The target is the crossover junction endodeoxyribonuclease RusA.

Target sequence: MIHLTLPYPPTVNHYWGTAGKRRYIKPDGIKFRNAVVAIVLQNKADKKLSERVMVDIKAYMPDRRKRDLDNINKAIFDALIHSGVILDDEQIDVLHSERKEVIKGGRIELSISKLGA

Starting nanobody, numbered sequentially along its chain: QVQLQQSGGGLVQAGGSLRLSCAASGRLSDLKVVGWFRQAPGKEREFVGGIRWRRDYTTYADSVRGRFTISRDDAKATVYLQMNSLKPEDTAVYYCATSPRGYIPLRYPDYDIWGQGTQVTVSS

Predicted starting complex, target first:
């Protein structure tokens, strides 16, 4: 089981942009990705898991605004792949998400568990 | 564009079995995940189990593990919930639902399209 504490990700609109037919990563997205890489390396969590996994996300919200928990998943999965925790988001069979209390700036508590056989 | 039609359900004595069906129609290329939820009066919909269609992977809530089994029939585009060793606490309206995600969400708000619901009543 891998446990990581991550910063709260930027919104989808501040993570990716489009230029014609191409999709690119915006500065806030790059900043988030780089923070996750540093955290993964510090925790020696770059395991390149190839197994099927369950992901557990506890999201400490950055404010009291109404926010859909689903909005953060794509950014988190992108960063997990980029940082070398997992290889492909197709490995994720199950996602558990839980909204937690508001804290300044928000926070993500993440657990990744291997699924059997 | 997927549509879900449920069937099965009814009244059964404790220890009995029922099989629920969830038939999908419409744009079946969008059918990736089917979840089963149930709702007792005054409670939120709770996850019962789910299947990743393409990988034939199933998962279950702890309360039903070992008693309920999810299966599918690709030719009929139908998912089944086989419920064995039924208990009075299994009494609820059961729903099937789809999600466009490639993984099985455990939260009901992450599902987009819902079947109409089927009452299951387990008498003691």
């Amino acid at each position: 089981m891998i446990h990581l504490t991550l910063p709260y990700p930027p919104t989808v609109n501040h993570y990716w942009g489009t230029a014609g037919k191409r999709r690119y990563i915006k500065p806030d997205g790059i900043k988030f990705r780089n923070a996750v890489v540093a955290i993964v390396l510090q925790n020696k969590a770059d395991k390149k898991l190839s197994e099927r996994v369950m992901v557990d996300i506890k999201a400490y919200m950055p404010d009291r605004r109404k926010r859909d928990l689903d909005n953060i998943n794509k950014a988190i999965f992108d960063a997990l792949i980029h940082s070398g925790v997992i290889l492909d988001d197709e490995q994720i069979d199950v996602l558990h998400s839980e909204r937690k209390e508001v804290i300044k700036g928000g926070r993500i508590e993440l657990s990744i568990s291997k699924l059997g056989a | 564009q997927v549509q879900l039609q449920q069937s099965g359900g009814g009244l059964v004595q404790a220890g009995g079995s029922l099989r629920l069906s969830c038939a999908a129609s419409g744009r079946l290329s969008d059918l990736k995940v089917v979840g089963w939820f149930r709702q007792a009066p005054g409670k939120e919909r709770e996850f019962v189990g789910g299947i990743r269609w393409r990988r034939d992977y199933t998962t279950y809530a702890d309360s039903v593990r070992g008693r309920f089994t999810i299966s599918r029939d690709d030719a009929k585009a139908t998912v089944y919930l086989q419920m064995n060793s039924l208990k009075p606490e299994d009494t609820a309206v059961y729903y099937c639902a789809t999600s466009p995600r490639g993984y099985i969400p455990l939260r009901y708000p992450d599902y987009d399209i819902w079947g109409q619901g089927t009452q299951v009543t387990v008498s003691s």

All structures and outcomes here are computed predictions, plausible but unverified by measurement.

## Variant 1: R54K and I104R

Binder R54, in CDR2, has no lasting target contact, while I104, in CDR3, forms backbone-to-backbone hydrogen bonds with target D93 and L95. The predicted verdict on R54K with I104R is a greatly impaired binder. No reliable pose emerges. Arginine at 104 may disturb the backbone pairing, but the two substitutions cannot be judged separately.

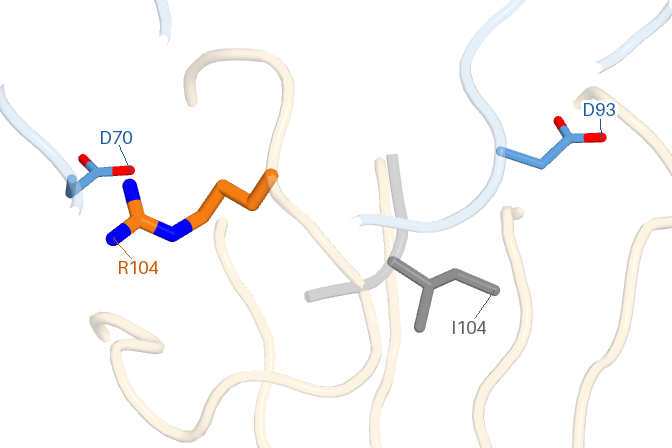
I104R is overlaid on the template's pose near target D70 and D93, with the old side chain gray, the new one orange and target residues blue. In every panel, a dashed line is a polar contact in that particular model; some don't hold up in repeat predictions, and the text doesn't count them.

## Variant 2: R55H

Binder R55, in CDR2, rests against target R52 despite their shared positive charge. In the R55H variant, the binder's predicted hold is weaker. Its placement becomes uncertain, suggesting that arginine's reach is worth more than any relief from repulsion.

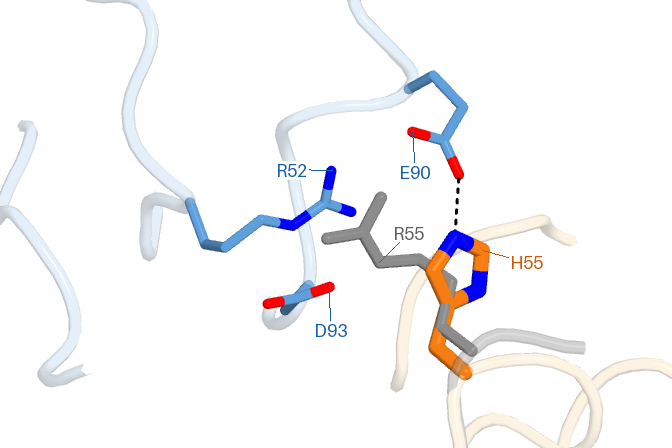
R55H is shown with target R52, E90 and D93.

## Variant 3: D110P

Binder D110, in CDR3, lies near two other acids, target D68 and D70. When D110P is introduced into the template, still the starting design, predicted binding is greatly weakened. The model finds no convincing pose. Proline removes a repulsive charge, but aspartate may help maintain the loop's shape.

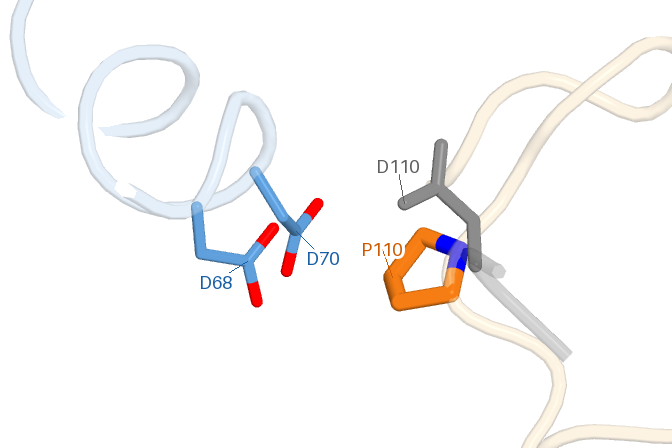
D110P is overlaid on the template's pose beside target D68 and D70.

## Variant 4: R107H

Binder R107, in CDR3, lies against target L69 in a helix and S97 in a strand. For R107H, the computed verdict is a severely impaired binder. The complex is poorly defined, perhaps because histidine is too short to span those two elements.

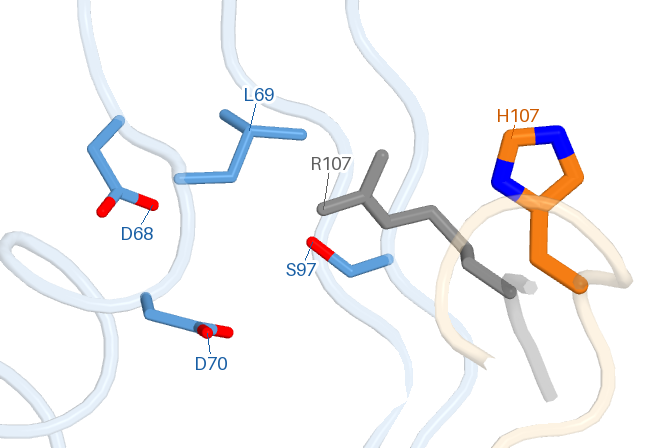
R107H is shown with target D68, L69, D70 and S97.

## Variant 5: G102R

Binder G102, in CDR3, only grazes target I92. In the G102R variant, the modelled hold is much weaker. No dependable pose remains. There may be no room for arginine, or the loop may need a backbone conformation that favors glycine.

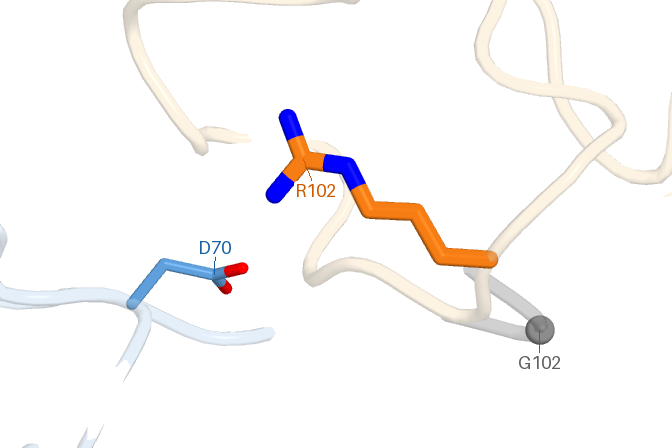
G102R is overlaid on the template's pose near target D70.

## Variant 6: Y57S and I104R

Binder Y57, in CDR2, covers target D93 and V94, and binder I104 pairs with the backbone of target D93 and L95. When Y57S and I104R enter the template, predicted binding falls sharply. The new contacts cannot be trusted. Both variants containing I104R fare badly, which casts suspicion on it, although losing the tyrosine ring could also be costly.

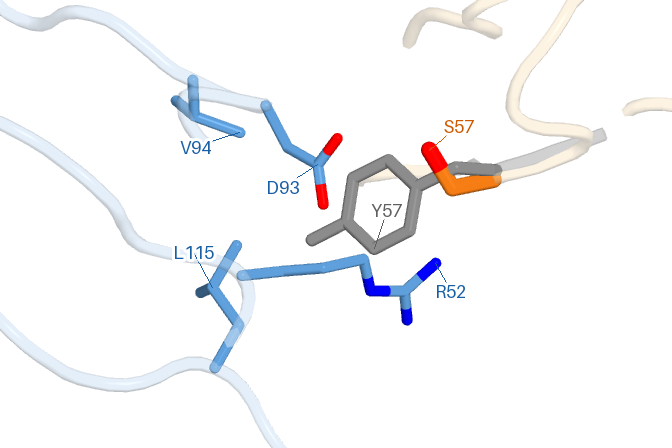
Y57S is overlaid on the template's pose with target R52, D93, V94 and L115.

## Variant 7: R107L

R107L puts a hydrophobic side chain where the binder's arginine meets target L69 and S97. The predicted verdict is a much poorer binder. As with histidine, no clear pose emerges. Leucine might seem a natural partner for target L69, but both results suggest a need for arginine's length or charged tip.

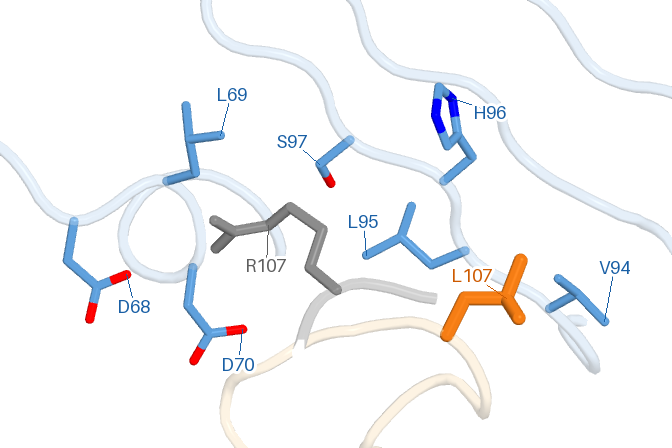
R107L is overlaid on the template's pose near target L69, S97 and their neighbors.

## Variant 8: Y57H and Y103I

Binder Y57 contacts target D93 and V94. Binder Y103, in CDR3, nestles against target F77, I92, D93 and L95 and hydrogen-bonds to N73. With Y57H and Y103I, the expected hold is far weaker. The binder has no settled position. Isoleucine probably cannot fill the space of the aromatic ring, though Y57H may share the blame.

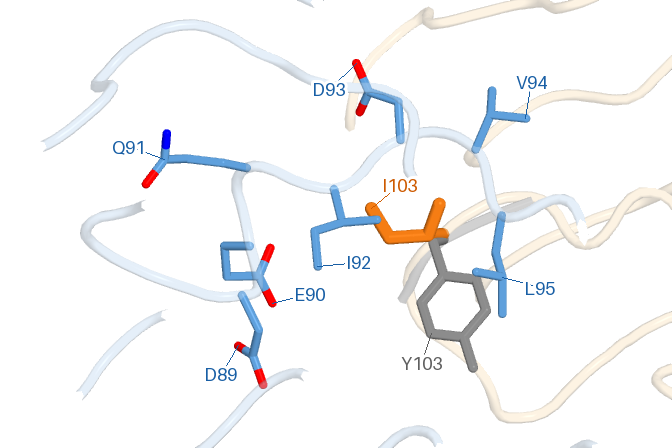
Y103I is overlaid on the template's pose beside target D89 through L95.

## Variant 9: P105Q

Binder P105 brushes target L95 and sits between I104 and L106, the CDR3 residues that pair with the target backbone. When P105Q is introduced, predicted binding improves, and this variant becomes the template.

Q105 makes only light contact with target D70 and L95. Elsewhere, binder R52 gains a hydrogen bond to the backbone of target I92, and the backbone of binder R55 gains one to target R52. Binder Y103 loses its bond to target N73. Removing proline's constraint may let the whole interface settle differently.

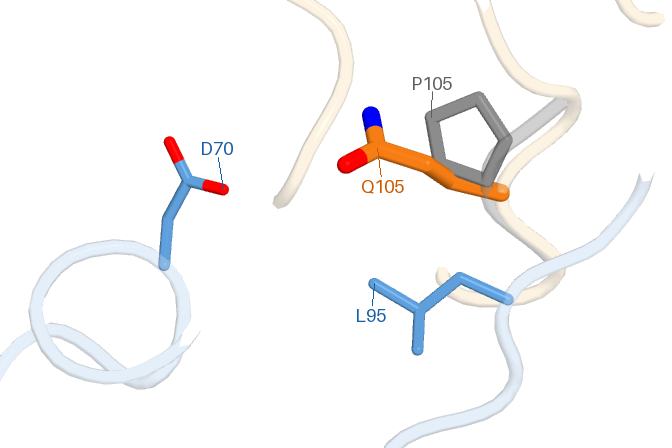
P105Q is shown with target D70 and L95.

## Variant 10: D110N

In this template, binder D110 remains close to the like charge of target D68. The computed verdict on D110N is a greatly impaired binder. No reliable pose is found, although asparagine nearly preserves the side chain's shape. Together with D110P, this suggests that the carboxylate serves a purpose, possibly within the binder.

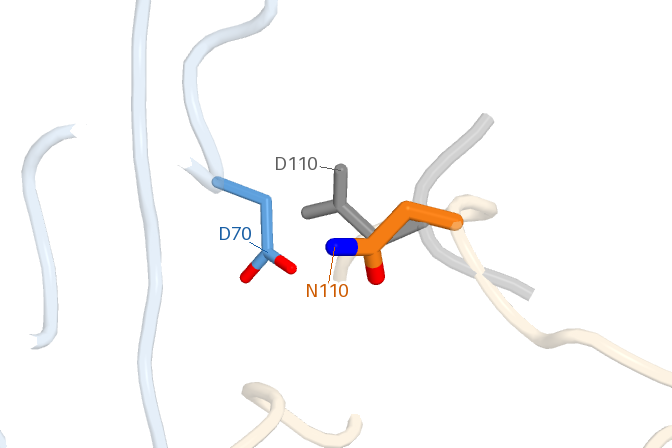
D110N is overlaid on the template's pose near target D70.

## Variant 11: R55T

Binder R55 now forms a salt bridge with target E90, besides its packing and backbone hydrogen bond with target R52. In the R55T variant, the predicted hold is much weaker.

T55 merely skims target R52 and D93. Binder R107 also loses contact with target S97, while binder R101 gains packing against target D70. Like histidine, threonine lacks arginine's reach and dependable positive charge, which probably suit this acidic patch.

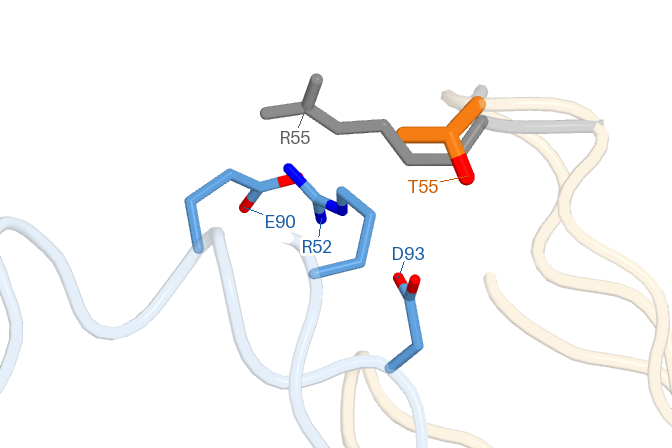
R55T is shown with target R52, E90 and D93.

## Variant 12: Q105S and P109E

In the binder's CDR3, Q105 lightly touches target D70 and L95, and P109 has no persistent target contact. When Q105S and P109E are introduced, modelled binding improves, and both carry forward in the template.

S105 just reaches target L95, and E109 finds no steady partner on the target. Binder R101 gains packing against target D70, and binder D110 is no longer near target D68. Binder R52 loses its bond to target I92, and binder L106 its contact with target V94. A shift in the loop may explain the gain, but neither substitution can be credited alone.

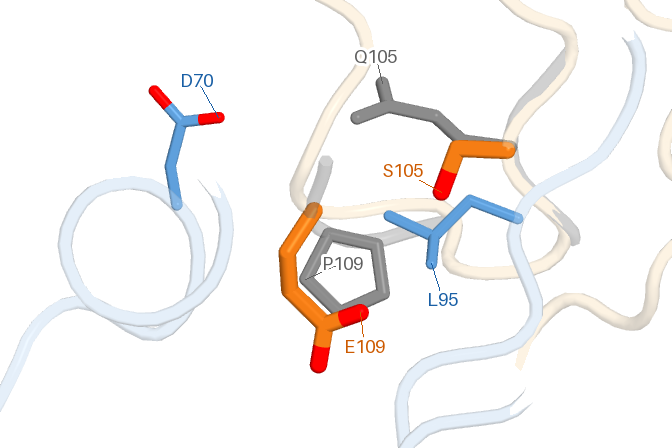
Q105S and P109E are shown with target D70 and L95.

## Variant 13: D110N

Binder D110 has no consistent target contact in the current template. The predicted verdict on D110N in this setting is an impaired binder. N110 grazes target D70, and binder R101 loses its packing against that residue. This again suggests an indirect role for the aspartate in organizing CDR3.

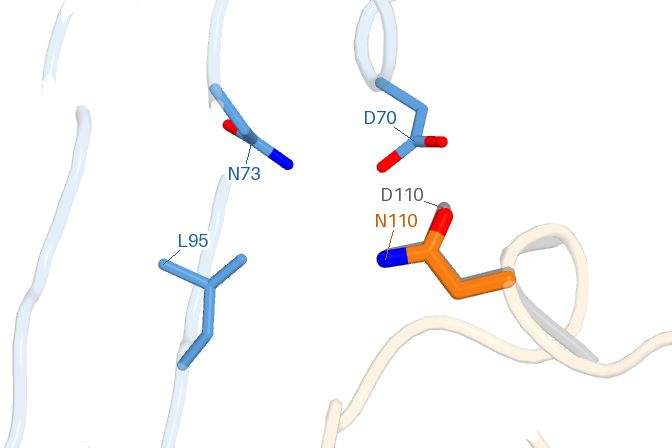
D110N is shown with target D70, N73 and L95.

## Variant 14: S105W

Binder S105 makes only glancing contact with target L95. In the S105W variant, the computed hold is far weaker. The model cannot place the binder with confidence. Proline, glutamine and serine all fit here, so the bulky indole may crowd the neighboring backbone pairing.

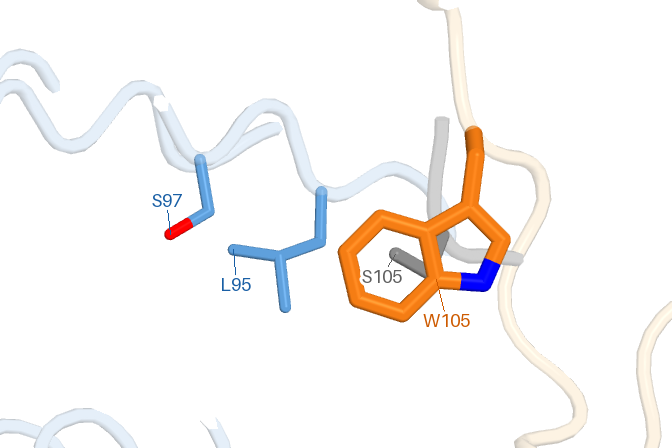
S105W is shown with target L95 and S97.

## Variant 15: T59F

Binder T59, in CDR2, sits against target V94. When T59F is introduced, predicted binding improves, and the variant becomes the template. F59 keeps the contact with V94 and also reaches target M54. Both are hydrophobic strand residues, and the larger nonpolar ring probably covers them better than threonine does.

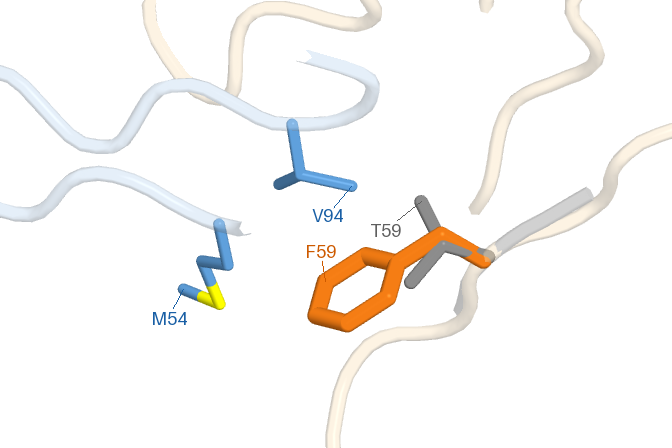
T59F is shown with target M54 and V94.

## Variant 16: Y103K

Binder Y103 still lies against target F77, I92, D93 and L95. For Y103K, the modelled verdict is a severely impaired binder. No credible pose results. Although acids are nearby, the site is largely hydrophobic and probably suits a broad ring better than a flexible, charged chain.

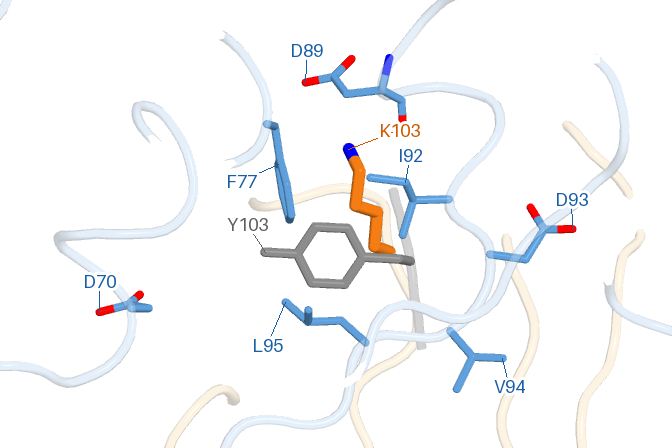
Y103K is shown with target residues including F77, I92, D93 and L95.

## Variant 17: R52Y

Binder R52, in CDR2, forms salt bridges with target E90 and D93, rests on D93 and hydrogen-bonds to the E90 backbone. It also lies near the target's own R52. In the R52Y variant, the predicted hold is essentially unchanged, and the template keeps arginine.

Y52 hydrogen-bonds to both the backbone and side chain of target D93. Binder R55 gains a salt bridge to D93 and stops leaning on target R52. These new polar contacts plausibly offset the lost ones.

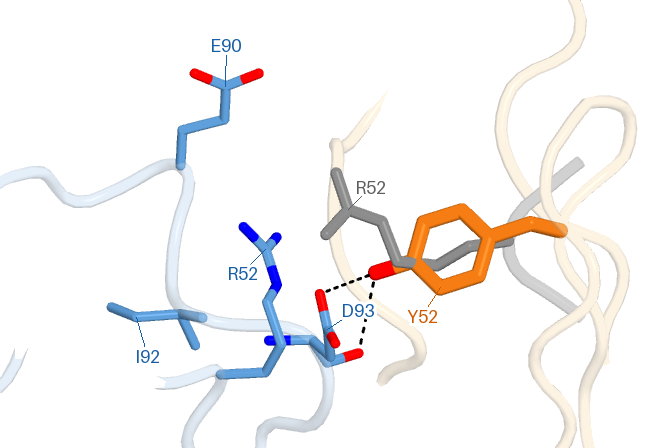
Binder R52Y is shown with target R52, E90, I92 and D93.

## Variant 18: F59T and Y103K

Binder F59 covers target M54 and V94, while binder Y103 meets target F77, I92, D93 and L95. When F59T and Y103K are introduced, predicted binding is greatly weakened. The pose is unresolved. Y103K alone causes a large predicted loss, so the added cost of restoring threonine is unclear.

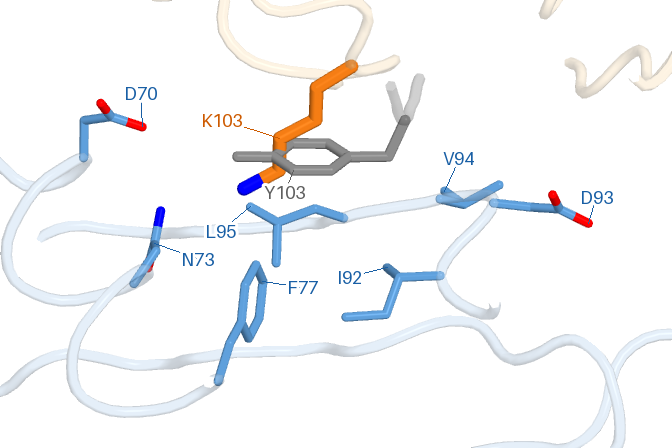
Y103K is overlaid on the template's pose near target F77, I92, D93 and L95.

## The final design and what the target favors

The best design is variant 15, which differs from the start by T59F, P105S and P109E. It is predicted to bind far better than the starting nanobody, with moderate confidence in the modelled interface.

Final sequence: QVQLQQSGGGLVQAGGSLRLSCAASGRLSDLKVVGWFRQAPGKEREFVGGIRWRRDYTFYADSVRGRFTISRDDAKATVYLQMNSLKPEDTAVYYCATSPRGYISLRYEDYDIWGQGTQVTVSS

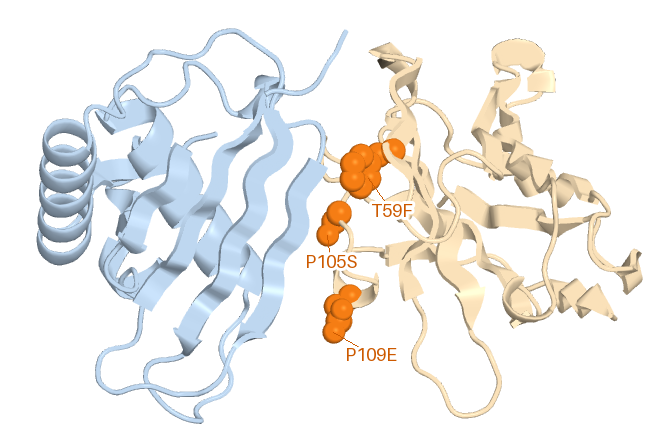
The final complex shows the target in pale blue and the binder in pale orange, with side chains that differ from the start as orange spheres.

The predictions favor a CDR3 that pairs the backbone of I104 and L106 with target D93 and L95 and sets the Y103 ring against target F77, I92 and L95. Binder R107 spans target L69 and S97, and binder R101, never itself varied, forms a salt bridge with target D70. Binder position 105 benefits from glutamine, or from serine combined with E109.

In CDR2, the predictions favor phenylalanine at 59 over target M54 and V94, and a long, positive side chain at 55 near target E90. Binder position 52 accepts arginine or tyrosine as a partner for target D93. Binder Y57 lies against target D93 and L115, though no variant isolates its contribution.

The binder substitutions predicted to do harm are arginine at 102, lysine at 103, tryptophan at 105 and shorter side chains at 55 or 107, with I104R also suspect. The predictions also favor keeping binder D110, even where its charge looks unfavorable or it has no steady contact with the target.